The target was a rhodanese-like domain-containing protein from Saprospirales, possibly a single domain of it.

Target sequence: MANKAEQCPVSRWQLLKGLLNNLSPEAFRQVIATQPGITVIDVRTAEEFAANHIDGAINIDYLALDFLDCIEKLDPQRTYLVYCRSGRRSVRAATLMRNGGFKAVYHLDGGYANWDGEIPLSS

Starting nanobody, numbered sequentially like the target: QVQLVESGGGLVQAGGSLRLSCAASGYTLDNYVVGWFRQAPGKEREGVAAMVTPFDLALYADSVKGRFTISRDKGKNTVYLQMDSLKPEDTATYYCAAGGWDDIDDDFEHWGQGTQVTVSS

Modelled complex:
């Protein structure tokens, strides 16, 4: 019998997330490693980005008034990897990019909070 | 006062089609995420499609892409799920839900009661 508290994907962001292209941290890392020139977009605030971020990412703050203007400068035919802290902002950003005609947008499942790229494997 | 009402469920043979309706009353679906979910016995509830109404943007789960189409009739304040090429695996109770696109609370505020879809071999 399923535990309702663990398994209910009833929120709007969970619905939108489930319908987007999601990558695990491992898959995200593999794409970055194997696709030179791939664009990684950090949609967190400039302060969050300055503190730490995925190496090589560009910052386009989802909450900024000019977010859509910045997105419109990008080539919609290219592939983009998008993340925020926990996934909420980046799910909405990816939804807006899909609306704007972007062909391939991939979301980091669990956001930067679950990013373990600099943490060594435990023995 | 504010309601979502599903209709259009039923029994259909594999390969057939059904059209589900989700009609809203008491408000207009102009700034909403309208989701379709399904739940089969013994399975987790899963999202199958979403309409983001401010943009008329349709999104689909991989399992239904190319077979299901979500659409909106603004004049009737209704969102539809056209289900083509139905398979026995599509058998489930289908629910629609609506929540404001930019609301602070991410929960869906309005849910339908569900409509049964049964696909026989």
């Amino acid at each position: 019998m399923a535990n309702k508290a663990e398994q209910c994907p009833v929120s709007r962001w969970q619905l939108l997330k489930g319908l987007l292209n999601n990558l695990s941290p491992e898959a995200f890392r593999q794409v970055i490693a194997t696709q030179p020139g791939i664009t990684v977009i950090d949609v967190r605030t400039a302060e969050e980005f300055a503190a730490n971020h995925i190496d090589g990412a560009i910052n386009i703050d989802y909450l900024a008034l000019d977010f859509l203007d910045c997105i419109e400068k990008l080539d919609p035919q290219r592939t983009y990897l998008v993340y925020c802290r926990s996934g909420r902002r980046s799910v909405r950003a990816a939804t807006l990019m899909r609306n704007g005609g972007f062909k391939a947008v991939y979301h980091l499942d669990g956001g930067y909070a679950n990013w373990d790229g600099e943490i060594p494997l435990s023995s | 006062q504010v309601q979502l009402v599903e209709s259009g469920g039923g029994l259909v043979q594999a390969g057939g089609s059904l059209r589900l309706s989700c009609a809203a009353s008491g408000y207009t679906l102009d700034n909403y995420v309208v989701g379709w979910f399904r739940q089969a016995p013994g399975k987790e509830r899963e999202g199958v499609a979403a309409m983001v109404t401010p943009f008329d943007l349709a999104l689909y789960a991989d399992s239904v892409k190319g077979r299901f189409t979500i659409s909106r009739d603004k004049g009737k304040n209704t969102v539809y799920l056209q289900m083509d090429s139905l398979k026995p695996e599509d058998t489930a109770t289908y629910y629609c839900a609506a929540g404001g696109w930019d609301d602070i609370d991410d929960d869906f505020e309005h849910w339908g009661q569900g409509t049964q879809v049964t696909v026989s071999s």

Every structure and binding outcome described here was predicted computationally rather than measured.

The first variant combined the binder substitutions L57I in CDR2 and D103E in CDR3. L57 had rested against target T95 and N99, and the D103 backbone had hydrogen-bonded to target R12. Relative to the starting design, predicted binding was better, and the variant became the incumbent. I57 additionally reached target L96, E103 kept the backbone bond, and binder F55 lost target N99. Isoleucine may have suited this helical surface, although neither substitution was tested alone.

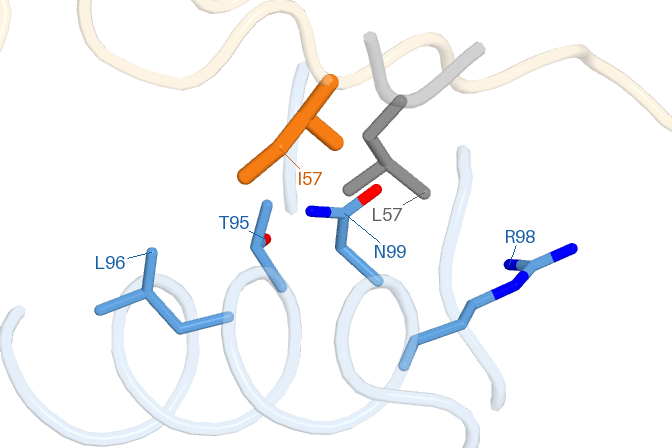
L57I beside target T95, L96, R98 and N99, with the old side chain gray, the new one orange and target residues blue. Throughout, dashed lines are the polar contacts of just the one model drawn; the text counts only contacts that most of the models share.

F108M replaced a CDR3 ring that lay against target S11, R12 and L15. With methionine introduced, binding was predicted to weaken. M108 formed a backbone hydrogen bond with target V10 but lost L15, while binder W101 lost target L96. A flexible chain probably covered this patch less well than a broad ring.

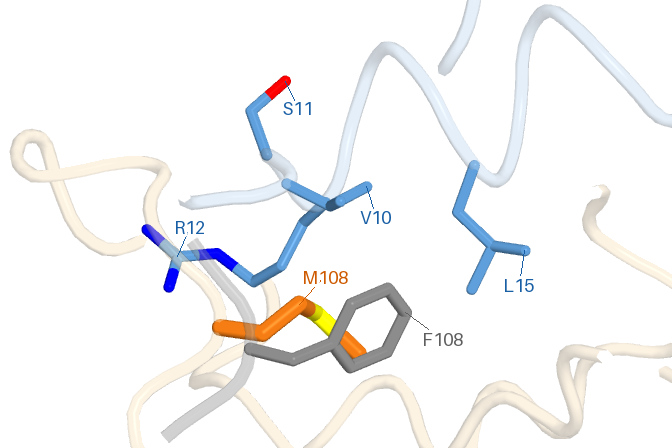
F108M with target V10, S11, R12 and L15.

L59G removed the CDR2 side chain that touched target L19. It amounted to a large downgrade in predicted binding. The variant could not be placed reliably on the target, so its contacts were unknown. Glycine presumably gave up a hydrophobic contact and may also have loosened the backbone.

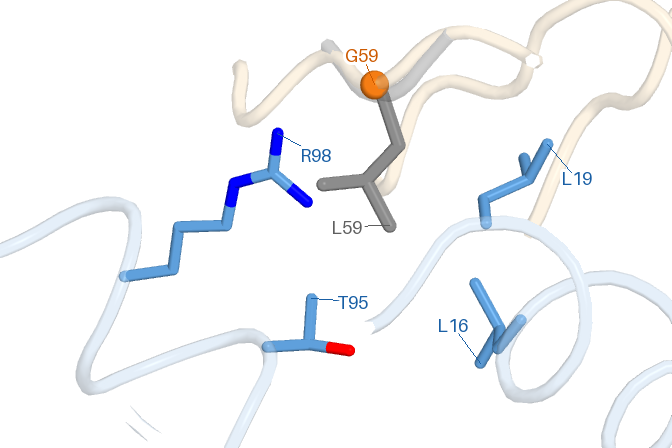
L59G, laid onto the incumbent's pose, with target L16, L19, T95 and R98.

V33I enlarged a CDR1 residue in contact with target R12 and L16. With this substitution the target was predicted to be held far more tightly, and the variant became the incumbent. I33 kept the same partners, and binder W111 gained target V10. The extra methylene plausibly filled space beside the leucine and the aliphatic stem of the arginine.

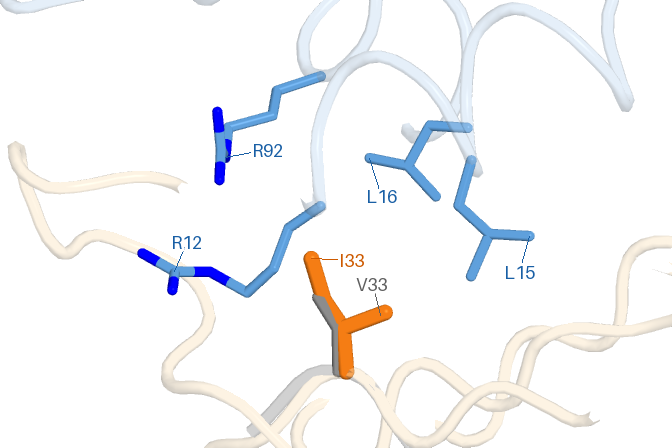
V33I with target R12, L15, L16 and R92.

The next variant paired L59W, at the contact with target L19, with D107E, at a CDR3 position whose backbone bonded to target R12. The predicted result was a large setback. W59 touched target L15 as well as L19, and E107 retained its bond. However, binder D106 lost its salt bridge to R12, and binder I57 lost target T95. The bulky indole may have shifted the interface, but the glutamate could also have contributed.

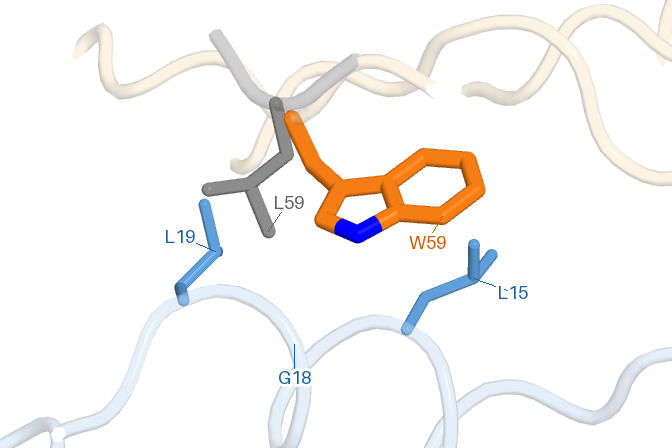
L59W, with the incumbent laid onto the variant's pose, beside target L15, G18 and L19.

A50Y and L59R altered the CDR2 residues that met target L15 and L19, respectively. Against the incumbent, computed binding was far worse. No dependable arrangement of the complex emerged. Tyrosine may have been too large for the space occupied by alanine, and arginine brought charge to a hydrophobic contact.

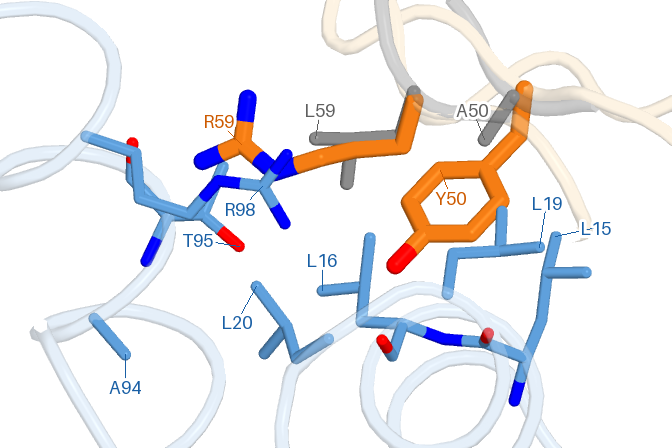
L59R and A50Y, laid onto the incumbent's pose, with target residues including L15, L16, L19 and R98.

I57L restored leucine beside target T95 and N99, while W101F changed a CDR3 residue that lay against target R92, T95 and L96 and bonded to R92 through its backbone. When both were introduced, modelled binding weakened greatly. L57 kept the same partners, but F101 had no persistent target contact, and the salt bridge from binder D106 to target R12 disappeared. The smaller ring probably failed to span the tryptophan's site, although I57L may have shared responsibility.

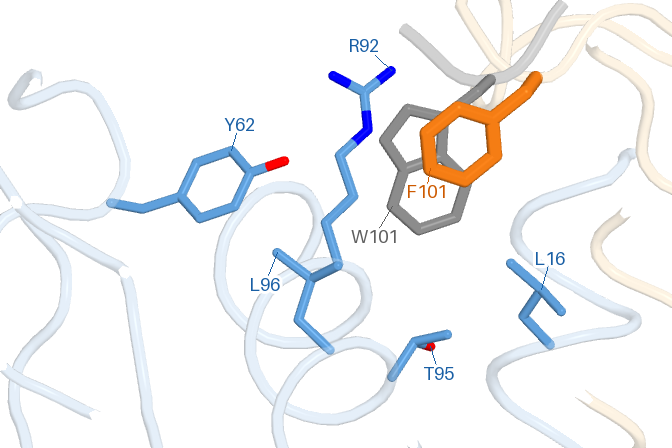
W101F with target L16, Y62, R92, T95 and L96.

P54R changed a CDR2 residue with no lasting target contact, and G100E a CDR3 residue whose backbone bonded to target R12. The pair represented an upgrade in predicted binding and was carried forward in the incumbent. R54 likewise made no sustained contact, and E100 retained the backbone bond, so the contacts did not explain the gain. Added negative charge near R12 was one possible cause.

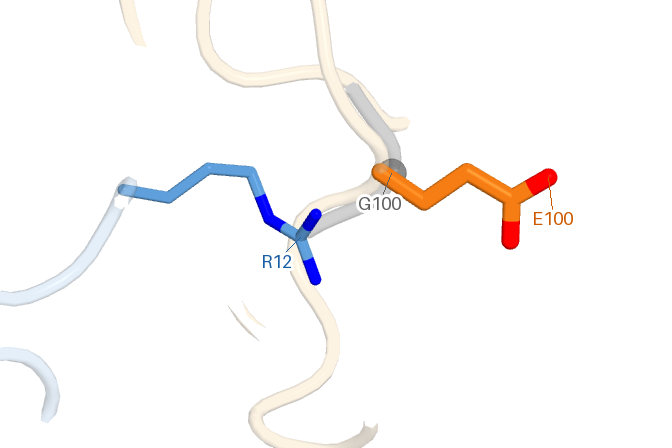
G100E with target R12.

D106S altered a CDR3 aspartate that formed salt bridges with target R12, R88 and R92, touched and hydrogen-bonded to target W13, and bonded to R12 through its backbone. With serine in its place, the target was expected to be held far more weakly. S106 kept backbone bonding to R12 but lost the salt bridges and W13, and binder W101 lost its hydrogen bonds to target Y62 and R92. A neutral hydroxyl apparently could not replace a carboxylate among these arginines.

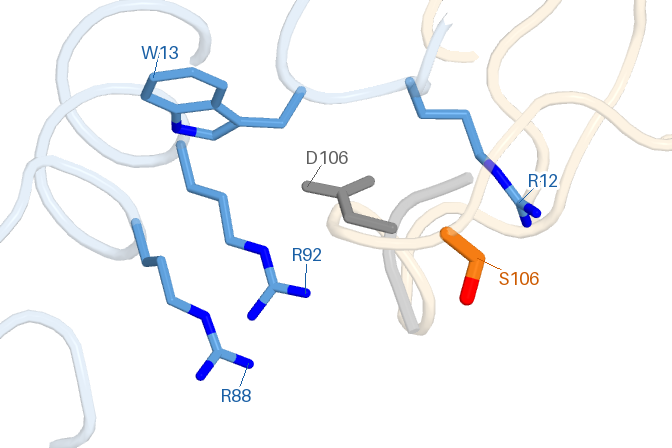
D106S with target R12, W13, R88 and R92.

D106G removed the same side chain, the partner of target R12, W13, R88 and R92, altogether. This too was a major predicted setback. G106 retained only backbone bonding to R12, and new contacts from binder L59 to target L20 and R98 did not compensate. Together, the serine and glycine variants suggested that the position depended on its charged side chain.

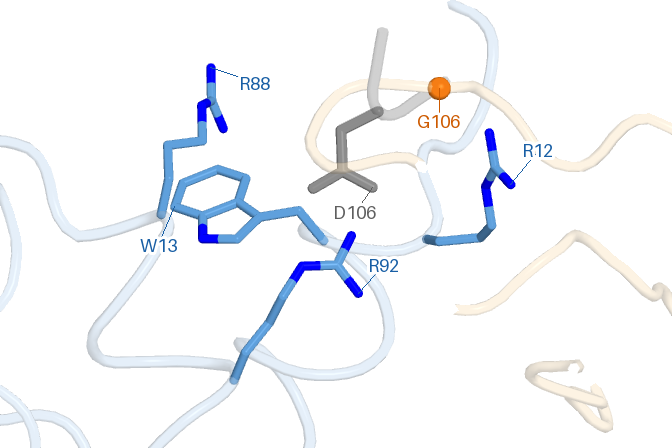
D106G with target R12, W13, R88 and R92.

I57L, at the contact with target T95 and N99, was then combined with D107E, at the backbone bond to target R12. Compared with the incumbent, predicted binding was much poorer. Both residues kept their partners and nothing changed elsewhere, so the contacts offered no explanation.

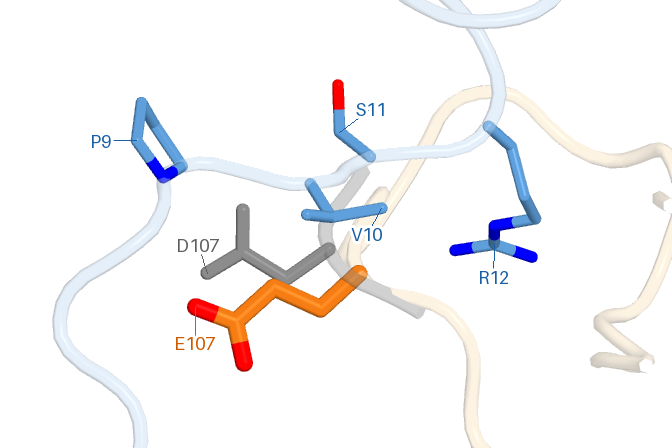
D107E with target P9, V10, S11 and R12.

I33V and A50G shortened the binder residue touching target R12 and L16 and the one touching target L15. With both in place, binding was predicted to weaken sharply. V33 lost L16, and G50 only grazed target L15 and L19. Thinner hydrophobic packing was the likely cause, consistent with the earlier advantage of isoleucine over valine.

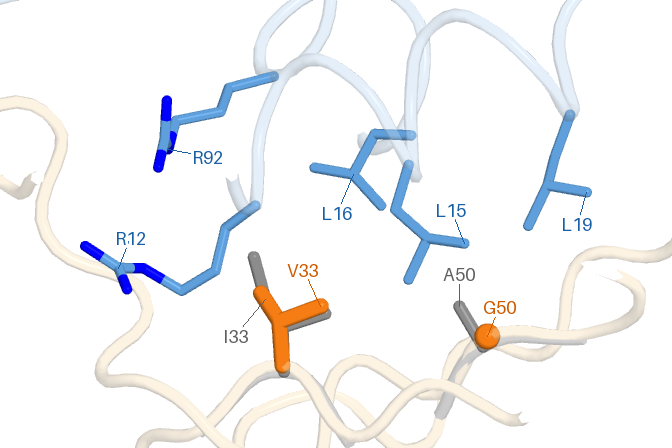
I33V and A50G with target R12, L15, L16, L19 and R92.

I33P changed the contact with target R12 and L16, while F108I replaced the ring that lay along target V10, S11, R12 and L15. Together they constituted a severe downgrade in computed binding. The position of the binder was left uncertain. Proline may have distorted the backbone, and branched isoleucine may have fitted the ring's site poorly.

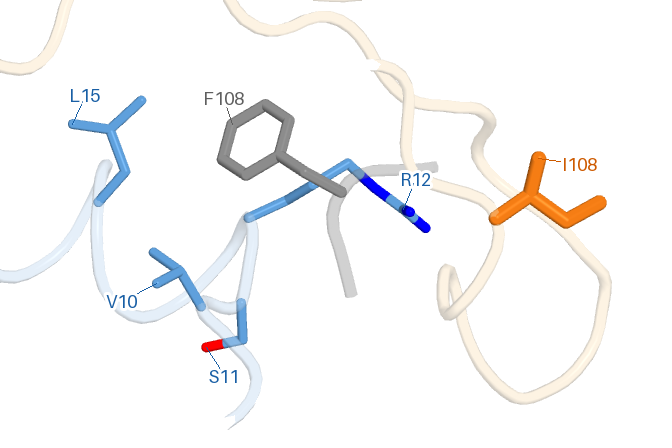
F108I, laid onto the incumbent's pose, with target V10, S11, R12 and L15.

A50I enlarged the residue facing target L15, and D107N neutralized one whose backbone bonded to target R12. Their adoption was predicted to leave the target much more loosely held. The modelling produced no trustworthy binding geometry. Crowding at binder position 50 or loss of charge near R12 could each have been responsible.

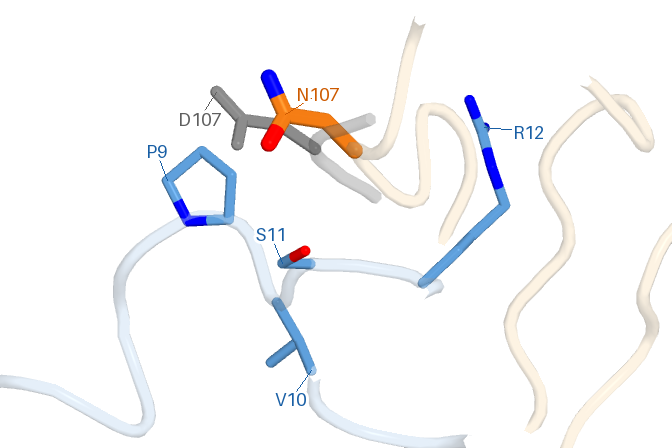
D107N with target P9, V10, S11 and R12.

I57L, again beside target T95 and N99, was paired with D105Q, at another CDR3 backbone bond to target R12. The predicted outcome was a large setback. Both positions kept their contacts, but binder W101 lost its bond to target Y62, and binder D102 lost its backbone bonds to target R12 and R92. Removing the aspartate may have reshaped the loop, although every variant containing I57L had fared poorly.

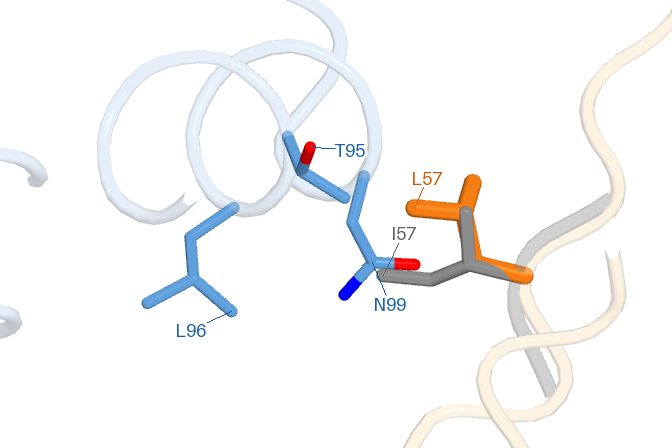
I57L with target T95, L96 and N99.

The best design overall carried V33I, P54R, L57I, G100E and D103E. It was predicted to bind far better than the starting nanobody, and its interface was modelled with confidence.

Final sequence: QVQLVESGGGLVQAGGSLRLSCAASGYTLDNYIVGWFRQAPGKEREGVAAMVTRFDIALYADSVKGRFTISRDKGKNTVYLQMDSLKPEDTATYYCAAGEWDEIDDDFEHWGQGTQVTVSS

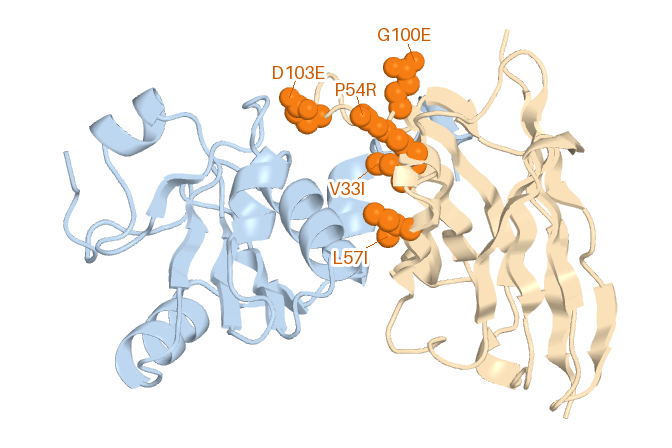
The final complex, with the target pale blue, the binder pale orange and side chains that differ from the start as orange spheres.

Taken together, the predictions favored an acidic CDR3 that surrounded target R12 with backbone hydrogen bonds. Binder D106 had the clearest role, pairing its carboxylate with target R12, R88 and R92, while binder E109 added a salt bridge to R12. Aspartate was also the safer choice at binder positions 105 and 107, although these were changed only in combination.

Around this charged center, the predictions favored closely fitted hydrophobic side chains on the binder: isoleucine at 33 against target R12 and L16, phenylalanine at 108 against V10 to R12 and L15, and leucine at 59 against L19. Evidence from paired substitutions also supported tryptophan at 101 against target R92, T95 and L96, isoleucine at 57 against T95 and N99, and alanine at 50 against L15. The changes to avoid were removing the charge of binder D106, shrinking the hydrophobic contacts or replacing their rings, and, less certainly, placing bulky residues at binder position 50 or bulky or charged ones at 59.